Client: This site on the NIPSNAP domain-containing protein from Heimdallarchaeum mixes acidic, basic and greasy side chains. How does an antibody Fv cover it without burying an unpartnered charge?

The target: MSKKPGIYYIVMFDWPEEVSSELSKKVREFHELVEKALWIREIVAASGGIGIGATSIWLFWLQDYTDLNKLLRSEEEISKFYHEWTKEMQNVETMVREEVIFV

The starting Fv: VH: EVQLVESGGGLVQPGGSLRLSCAASGYTFPIKYMNWVRQAPGKGLEWVGDIRFLSGTANYNQNFKDRFTISRDKSKNTAYLQMNSLRAEDTAVYYCARPDQERRYSLALAYWGQGTLVTVSS VL: DIQMTQSPSSLSASVGDRVTITCRASESISSLLLSNLNWFQQKPGKAPKLLIYSASSLQSGVPSRFSGSGSGTDFTLTISSLQPEDFATYYCHQDKLRTSAFGQGTKVEIK

Predicted complex (target, then binder):
């Protein structure tokens, strides 16, 4: 029996033209924090790591909007790092989509 | 409450294959990670790999990547370890283990099965 | 891959002794809010039992005589007053970024 449909929170962005070693380290550490956040079902990074000229996508597979609030609007430490991450990226666009379950 | 039960161990010849199962129960949340850890007789613990249950994405100890495959069946809350091209040095007790999912930022393996013995000999 | 080295490999101690076991990682395993170091106890014929997670946090049901400390590459497990049930093998374990490795173990024996 399928689980309750989740939601996908999608962050599309470009890397800045110059990526310092400090920024690269911050992004890797944010990714580690996301991987250890057990309430995040999965993260999918399209281009993975740091690349020049590539449009990047990070997709967060979450259970519901309560979990999205933990990422976006709480005093959780992960929310602080999320906002620091998006602040350093360029052309950030976000969207939410509900999971489609084919029966 | 929380229980992990390994099965599928036994005697197998070198070059053979064996599939282990780890059935999980007693959870209120979906499993995110399941780990396989082995211990040869008289030796230390050796991490074999893990699997992210929802996506099915697995990570492996480099020593096993070519011969072992971790998979899962979400509907049965069960992880599998497929072992191929078995060698005598693969003789070990194989455990499954997982984090306590009520902890926010720790993957420490709080729950372990009792282990299943795999013996590889002619 | 991150290698974990424990010291000593074995030790002999008496009930009541203070026991210290160290663990060194080949590169830093601490980052942001994360200390990616755990300690396990294992008795013969039994599965490992988690003692300490996140370097210094005590697992539920574990006696307070166990404590962990350290950061970066160097970590310590301390048993403040060894009890008869503490004679076992102890493993450190790192779990940085979905890779994992155990130290080789430290056997604590009765003197």
């Amino acid at each position: 029996m399928s689980k309750k449909p989740g939601i996908y929170y999608i962050v599309m962005f470009d890397w800045p033209e110059e990526v310092s070693s400090e920024l690269s380290k911050k992004v890797r550490e944010f990714h580690e924090l996301v991987e250890k956040a057990l309430w995040i079902r999965e993260i999918v990074a399209a281009s993975g790591g740091i690349g020049i000229g590539a449009t990047s996508i990070w997709l967060f597979w979450l259970q519901d909007y309560t979990d999205l609030n933990k990422l976006l609007r709480s005093e959780e430490e992960i929310s602080k790092f999320y906002h620091e991450w998006t602040k350093e990226m360029q052309n950030v666009e976000t969207m939410v989509r509900e999971e489609v379950i084919f029966v | 409450e929380v229980q992990l039960v390994e099965s599928g161990g036994g005697l197998v010849q070198p070059g053979g294959s064996l599939r282990l199962s780890c059935a999980a129960s007693g959870y209120t949340f979906p499993i995110k990670y399941m780990n396989w850890v082995r211990q040869a007789p008289g030796k230390g613990l050796e991490w074999v790999g893990d699997i992210r249950f929802l996506s099915g994405t697995a990570n492996y100890n480099q020593n096993f990547k070519d011969r072992f495959t971790i998979s899962r069946d979400k509907s049965k809350n069960t992880a599998y370890l497929q072992m191929n091209s078995l060698r005598a040095e693969d003789t070990a007790v194989y455990y499954c283990a997982r984090p306590d999912q009520e902890r926010r930022y720790s993957l420490a393996l709080a729950y372990w099965g009792q282990g299943t013995l795999v013996t590889v000999s002619s | 891959d991150i290698q974990m080295t424990q010291s000593p490999s074995s030790l002999s101690a008496s009930v009541g002794d203070r026991v210290t076991i160290t663990c060194r990682a080949s590169e830093s395993i601490s980052s942001l809010l994360l200390s990616n170091l755990n300690w396990f106890q294992q008795k013969p014929g039994k599965a490992p039992k988690l003692l300490i997670y996140s370097a210094s946090s005590l697992q539920s049901g574990v006696p307070s005589r166990f404590s962990g400390s350290g950061s970066g590459t160097d970590f310590t497990l301390t048993i403040s007053s060894l009890q008869p049930e503490d004679f076992a093998t102890y493993y450190c374990h790192q779990d940085k970024l979905r890779t994992s490795a155990f130290g080789q173990g430290t056997k604590v024996e009765i003197k």

Consultant: We can examine that through predictions: every structure and verdict here is computed, and no affinity is measured. Numbering is sequential along each chain. Each trial is compared with the reference, the best design so far, initially the starting Fv.

Client: Does heavy p.Pro30Asp, in CDR-H1, favour binding or disfavour it?

Consultant: Favours it, by prediction, and it enters the reference. Proline rests against target Lys3, whereas aspartate only grazes target Arg41. An acid may suit these basic surroundings, although no salt bridge appears.

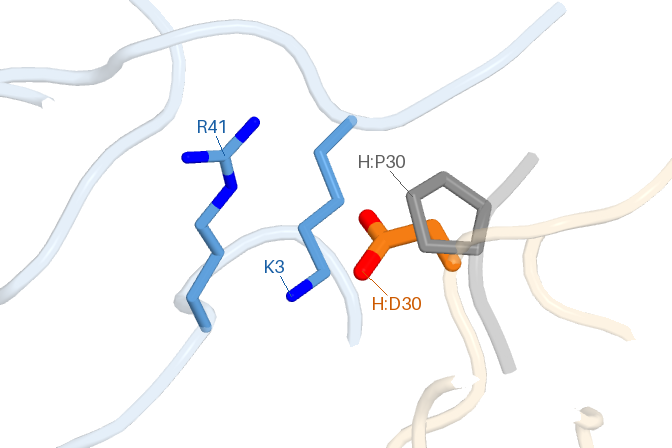
Heavy p.Pro30Asp with target Lys3 and Arg41, showing the old side chain in gray, the new in orange and target residues in blue. Dashes in these pictures mark polar contacts in a single prediction; the text goes by what most predictions agree on, which may be fewer bonds.

Client: Is heavy p.Asp30Gln with light p.Ser31Asp an upgrade?

Consultant: No, a predicted downgrade, with no reliable pose to inspect. Light Ser31, in CDR-L1, skirts target Glu29 and Glu32, which could repel an aspartate. But heavy position 30 also loses its charge, so either substitution could be responsible.

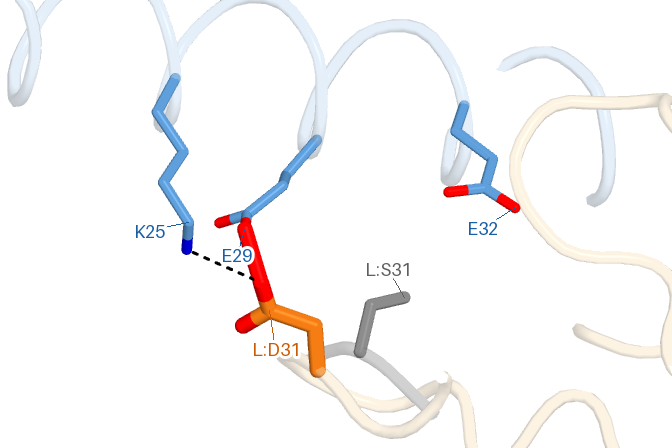
Light p.Ser31Asp with target Lys25, Glu29 and Glu32.

Client: In what direction, if any, would heavy p.Ser106Arg move binding?

Consultant: Steeply downward, in the model. This CDR-H3 serine only brushes target Lys36 and Leu38, and with arginine the complex cannot be placed reliably. A long cation might disturb the loop, but the contacts leave the cause open.

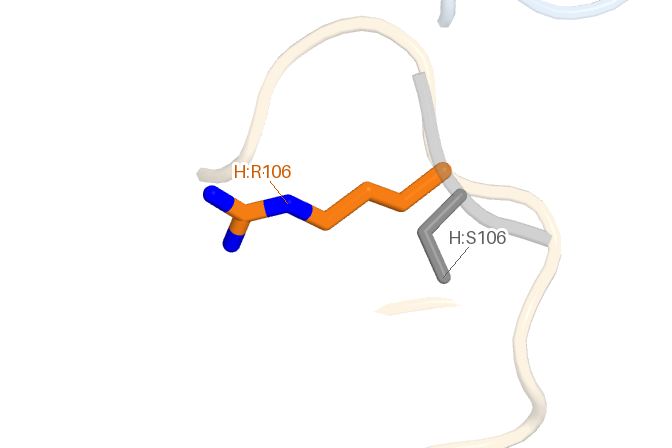
Heavy p.Ser106Arg, with no target residue close enough to draw.

Client: Say we put in light p.Asn36Glu. Gain, loss, or no real change?

Consultant: A large predicted loss. This CDR-L1 asparagine hydrogen-bonds to target Glu32 and Lys36, since an amide can both donate and accept. Glutamate is longer, cannot donate and might repel Glu32, though its pose is too uncertain to confirm that.

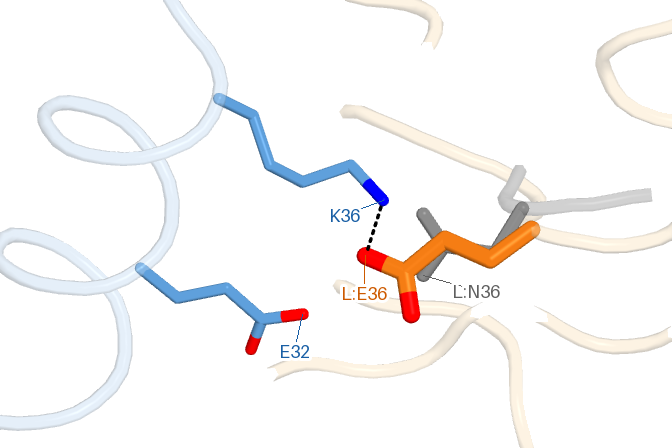
Light p.Asn36Glu with target Glu32 and Lys36.

Client: Do heavy p.Tyr33Arg and heavy p.Leu54Asp together favour binding or disfavour it?

Consultant: They strongly favour it in the prediction, and both join the reference. In CDR-H1, arginine keeps tyrosine's contact with target Leu38 but drops its hydrogen bonds to Glu35. In CDR-H2, position 54 exchanges target Trp61 for Arg41. Light Arg98 gains salt bridges to target Glu35 and Glu42, while heavy Lys32 loses its hydrogen bonds to the target backbone. Better charge matching is plausible, but neither substitution can claim the credit alone.

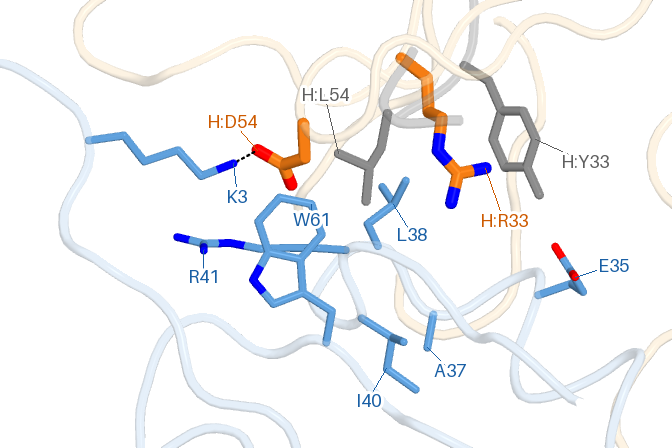
Heavy p.Tyr33Arg and p.Leu54Asp with target residues including Glu35, Leu38, Arg41 and Trp61.

Client: Is heavy p.Arg33Tyr with heavy p.Leu107Arg an upgrade?

Consultant: No, a computed downgrade. Position 33 still touches target Leu38, and position 107, in CDR-H3, still touches target Lys36 and Leu38. Heavy Asp54 gains a salt bridge to target Arg41, but hydrophobic contacts with target Ile78 and Phe81 are lost. Arginine may be unwelcome beside Lys36, or the returning tyrosine may be the cost.

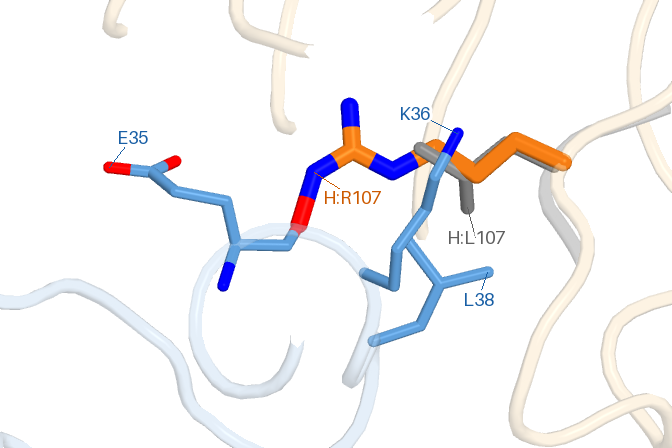
Heavy p.Leu107Arg with target Glu35, Lys36 and Leu38.

Client: Which way, if any, would light p.Lys96Arg move binding?

Consultant: Predicted binding stays put, and so does the reference. In CDR-L3, lysine lies against target Glu32. Arginine forms a salt bridge there but also approaches target Arg28, so attraction and repulsion may cancel.

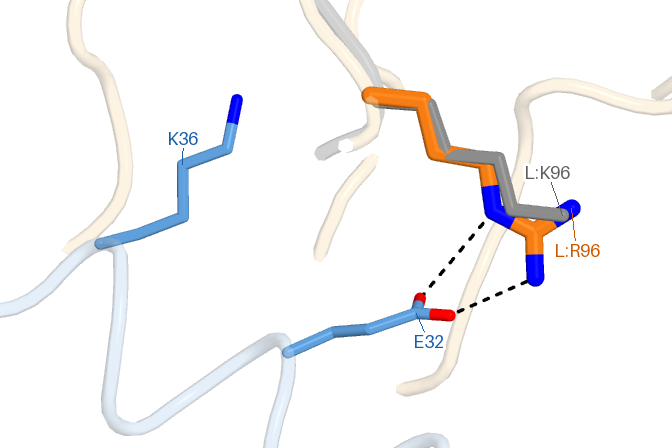
Light p.Lys96Arg with target Glu32 and Lys36.

Client: Say we engineer in light p.Asn36Arg. Gain, loss, or no real change?

Consultant: A large modelled loss, with no trustworthy pose. The reference's asparagine hydrogen-bonds to target Lys36. Since both glutamate and arginine fare badly, I infer that this spot needs something compact and neutral.

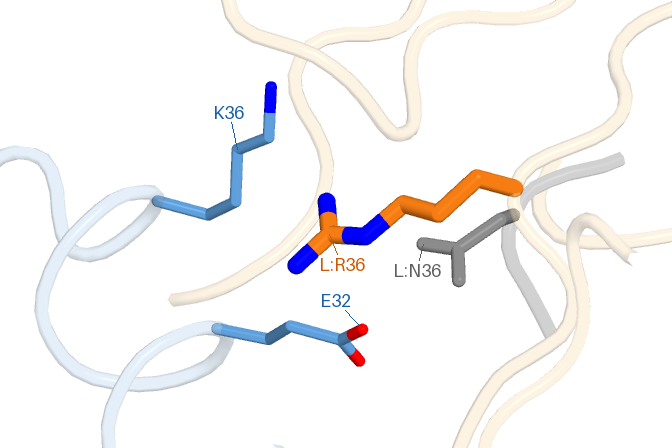
Light p.Asn36Arg with target Glu32 and Lys36.

Client: Does light p.Ser31Lys with light p.Lys96Gly favour binding or disfavour it?

Consultant: Strongly disfavours it, by prediction. Light Ser31 touches target Glu29 and hydrogen-bonds to Glu32, which light Lys96 also contacts. The pair yields no dependable pose. Disturbing both partners of Glu32 could be costly, but their shares are inseparable.

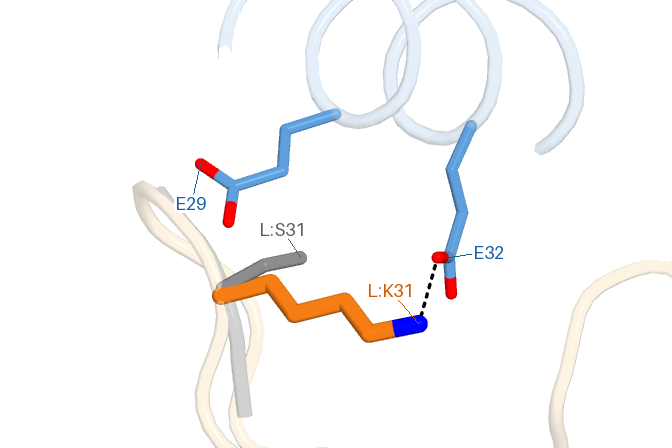
Light p.Ser31Lys with target Glu29 and Glu32.

Client: Is heavy p.Arg52Lys an upgrade?

Consultant: Yes, a predicted upgrade, and the reference takes it up. Lysine keeps this CDR-H2 position's salt bridges to target Glu35 and Glu42. Light Arg98 loses its own, but heavy Ser55 settles against Glu42, heavy Thr57 hydrogen-bonds to it, and light Leu97 reaches target His31. The slimmer cation may let its neighbours approach.

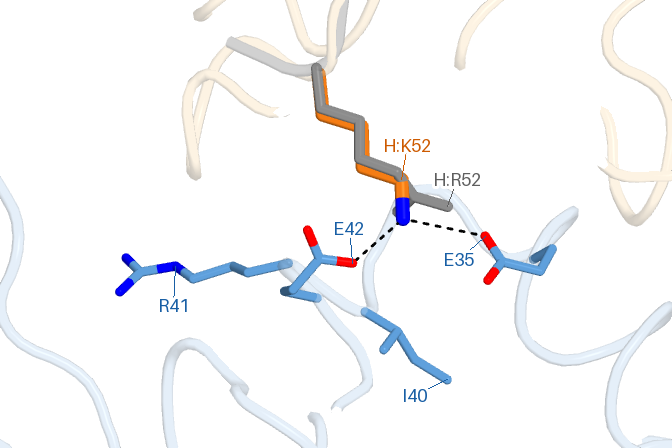
Heavy p.Arg52Lys with target Glu35, Ile40, Arg41 and Glu42.

Client: In what direction, if any, would heavy p.Leu107Met move binding?

Consultant: Downward, as computed. Both side chains meet target Lys36 and Leu38. Heavy Pro99 gains contact with Leu38, but heavy Arg33 loses a hydrogen bond to the backbone of target Glu35. Branched leucine may fit better than a flexible, unbranched chain.

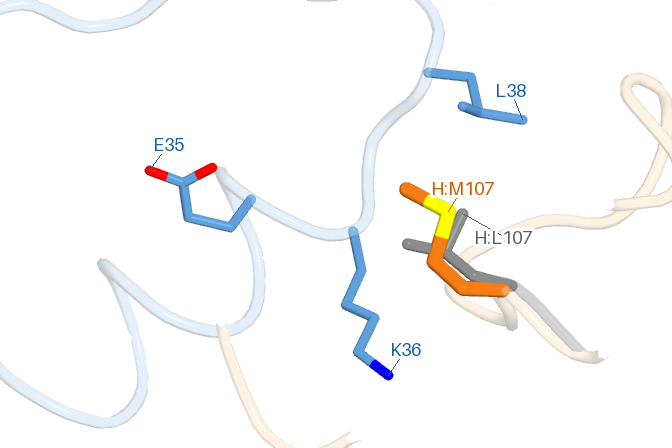
Heavy p.Leu107Met with target Glu35, Lys36 and Leu38.

Client: Suppose we introduce light p.Leu97Glu. Gain, loss, or no real change?

Consultant: No real change is predicted, so the reference stands. This CDR-L3 leucine lies across target His31, Glu32 and Glu35. Glutamate gives that up and sits near Glu32's like charge. The contacts do not explain the tolerance.

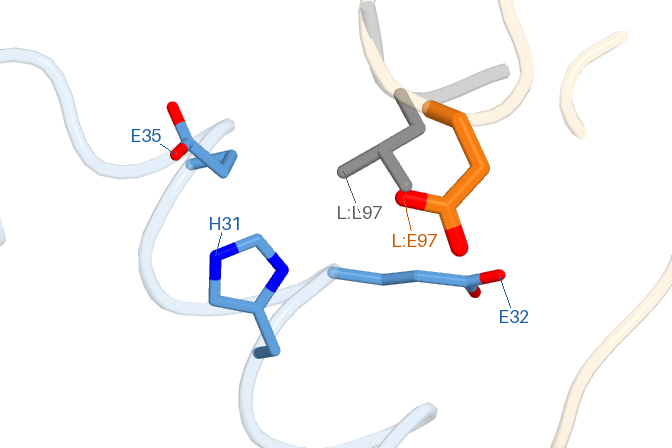
Light p.Leu97Glu with target His31, Glu32 and Glu35.

Client: Does heavy p.Arg103Glu with light p.Leu33Pro favour binding or disfavour it?

Consultant: Favours it, in the model, and both enter the reference. In CDR-H3, arginine has no lasting contact, whereas glutamate meets target Ala37 and Trp39 and hydrogen-bonds to the backbone of Leu38. Heavy Tyr105 gains a hydrogen bond to Trp39 too. In CDR-L1, proline keeps leucine's contacts with target Leu33, Glu77 and Phe81. The new contacts centre on CDR-H3, but proline could contribute by stiffening its own loop.

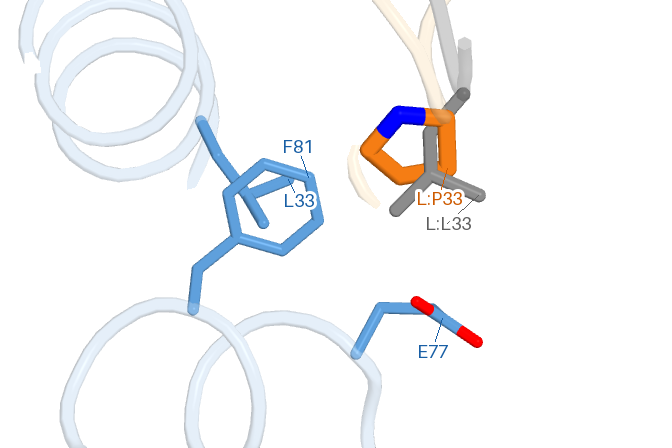
Light p.Leu33Pro with target Leu33, Glu77 and Phe81.

Client: Is heavy p.Leu107Ser with light p.Leu34Phe an upgrade?

Consultant: No, a predicted downgrade. Serine forfeits leucine's contact with target Lys36 and Leu38, and heavy Glu103 loses its backbone hydrogen bond. In CDR-L1, phenylalanine retains leucine's neighbours, target Glu32, Leu33 and Lys36. I suspect the shrunken side chain, though the bulkier ring may also matter.

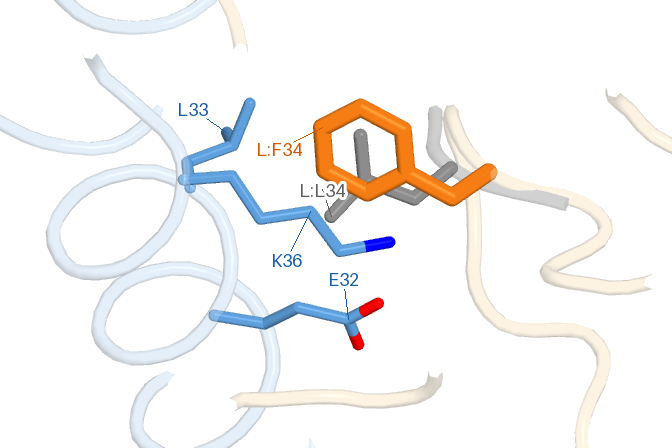
Light p.Leu34Phe with target Glu32, Leu33 and Lys36.

Client: Which way, if any, would heavy p.Tyr105Leu with light p.Pro33Leu move binding?

Consultant: Downward, by prediction. Heavy Tyr105 spans target Leu33, Ala37, Glu76 and Ile78, hydrogen-bonding to Trp39 and Glu76. Leucine, lacking ring and hydroxyl, keeps only Leu33. Light position 33 retains its partners, so losing tyrosine is the likelier cause, though it is not tested alone.

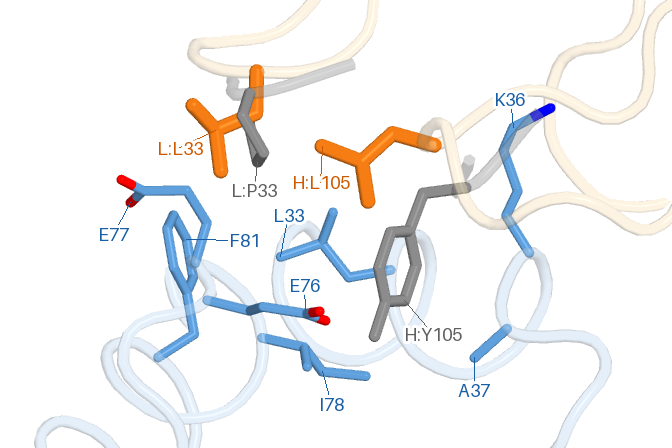
Heavy p.Tyr105Leu and light p.Pro33Leu with target residues including Leu33, Ala37, Glu76, Ile78 and Phe81.

Client: Say we combine heavy p.Glu103Leu and light p.Lys96Gly. Gain, loss, or no real change?

Consultant: A large computed loss. Heavy position 103 lets go of target Ala37, Leu38 and Trp39, light position 96 lets go of target Glu32, and heavy Tyr105 loses its bond to Trp39. Both trials containing light Gly96 fare very badly, but each includes another substitution.

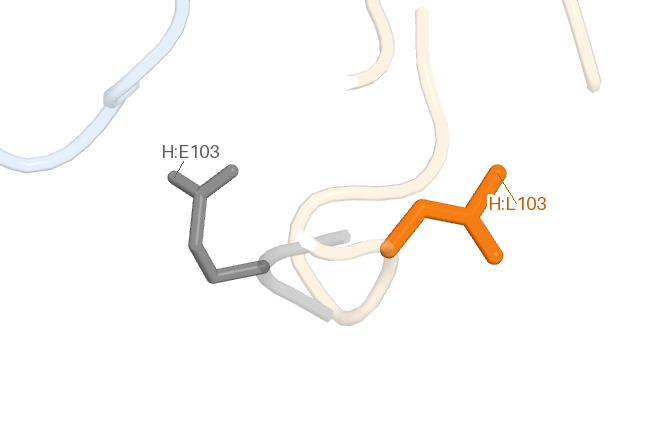
Heavy p.Glu103Leu, with the old binder laid onto the new pose and no target residue close enough to draw.

Client: Does heavy p.Asp54Trp favour binding or disfavour it?

Consultant: Disfavours it, the model says. Tryptophan keeps aspartate's contact with target Arg41 and adds Trp61, and heavy Lys32 regains its backbone hydrogen bonds. However, heavy Arg33 loses contact with target Leu38, and heavy Lys52 its close fit against Glu42. Taken with the earlier leucine, this suggests a small acid suits Arg41 better than hydrophobic bulk.

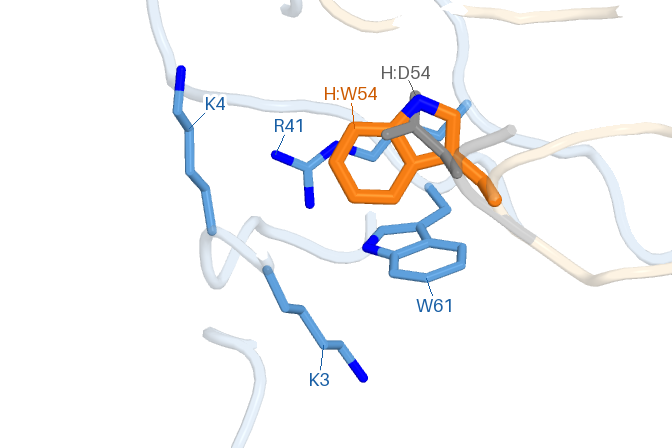
Heavy p.Asp54Trp with target Lys3, Lys4, Arg41 and Trp61.

Client: Is heavy p.Asp30Gly with light p.Lys96Arg an upgrade?

Consultant: No, more of a predicted sidegrade, leaving the reference unchanged. Aspartate by now only skims target Ser2 and Lys3, and glycine makes no lasting contact. Arginine again bridges to target Glu32 without evident benefit. Perhaps the earlier gain at position 30 owes more to removing proline than to adding charge.

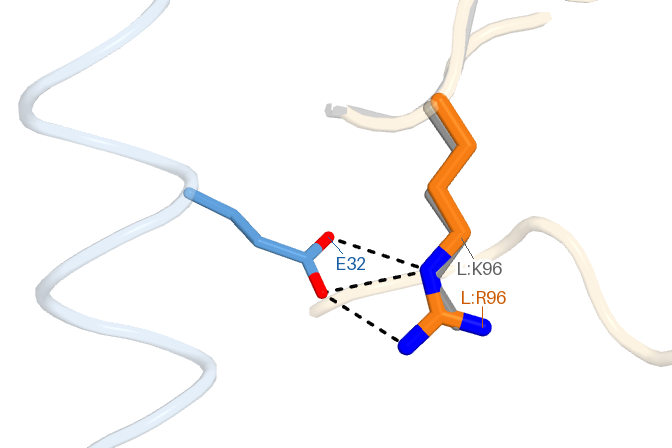
Light p.Lys96Arg with target Glu32.

Client: Which design comes out best overall?

Consultant: The one with heavy p.Pro30Asp, p.Tyr33Arg, p.Arg52Lys, p.Leu54Asp and p.Arg103Glu, plus light p.Leu33Pro. Its interface is confidently modelled, and its predicted binding is far better than the starting Fv's.

Its sequence: VH: EVQLVESGGGLVQPGGSLRLSCAASGYTFDIKRMNWVRQAPGKGLEWVGDIKFDSGTANYNQNFKDRFTISRDKSKNTAYLQMNSLRAEDTAVYYCARPDQEERYSLALAYWGQGTLVTVSS VL: DIQMTQSPSSLSASVGDRVTITCRASESISSLPLSNLNWFQQKPGKAPKLLIYSASSLQSGVPSRFSGSGSGTDFTLTISSLQPEDFATYYCHQDKLRTSAFGQGTKVEIK

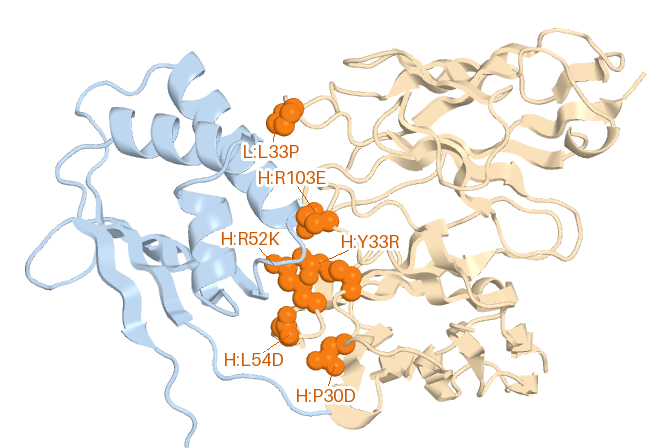
The whole final complex, with the target in pale blue, the binder in pale orange and side chains that differ from the start as orange spheres.

Client: So what does this target want from a binder?

Consultant: The predictions favour charges matched to their immediate neighbours: lysine at heavy 52 for target Glu35 and Glu42, and aspartate at heavy 54 beside target Arg41. Around target Lys36, they favour neutral asparagine at light 36 and leucine at heavy 107, with light Asp95 supplying a salt bridge throughout the comparison of starting and best designs. Heavy 106 appears best kept small.

With less certainty, because the evidence comes from paired substitutions, they favour heavy Arg33, Glu103 and Tyr105 around the target's Ala37 to Trp39 loop, light Pro33 and Leu34 against its helices, and light Ser31 and a cation at light 96 beside target Glu32. Heavy 30 and light 97 look more tolerant.

They argue against long charged side chains at light 36, arginine at heavy 106, tryptophan at heavy 54, replacing heavy Leu107 and, probably, glycine at light 96. An extra salt bridge or a larger contact surface does not by itself improve predicted binding here.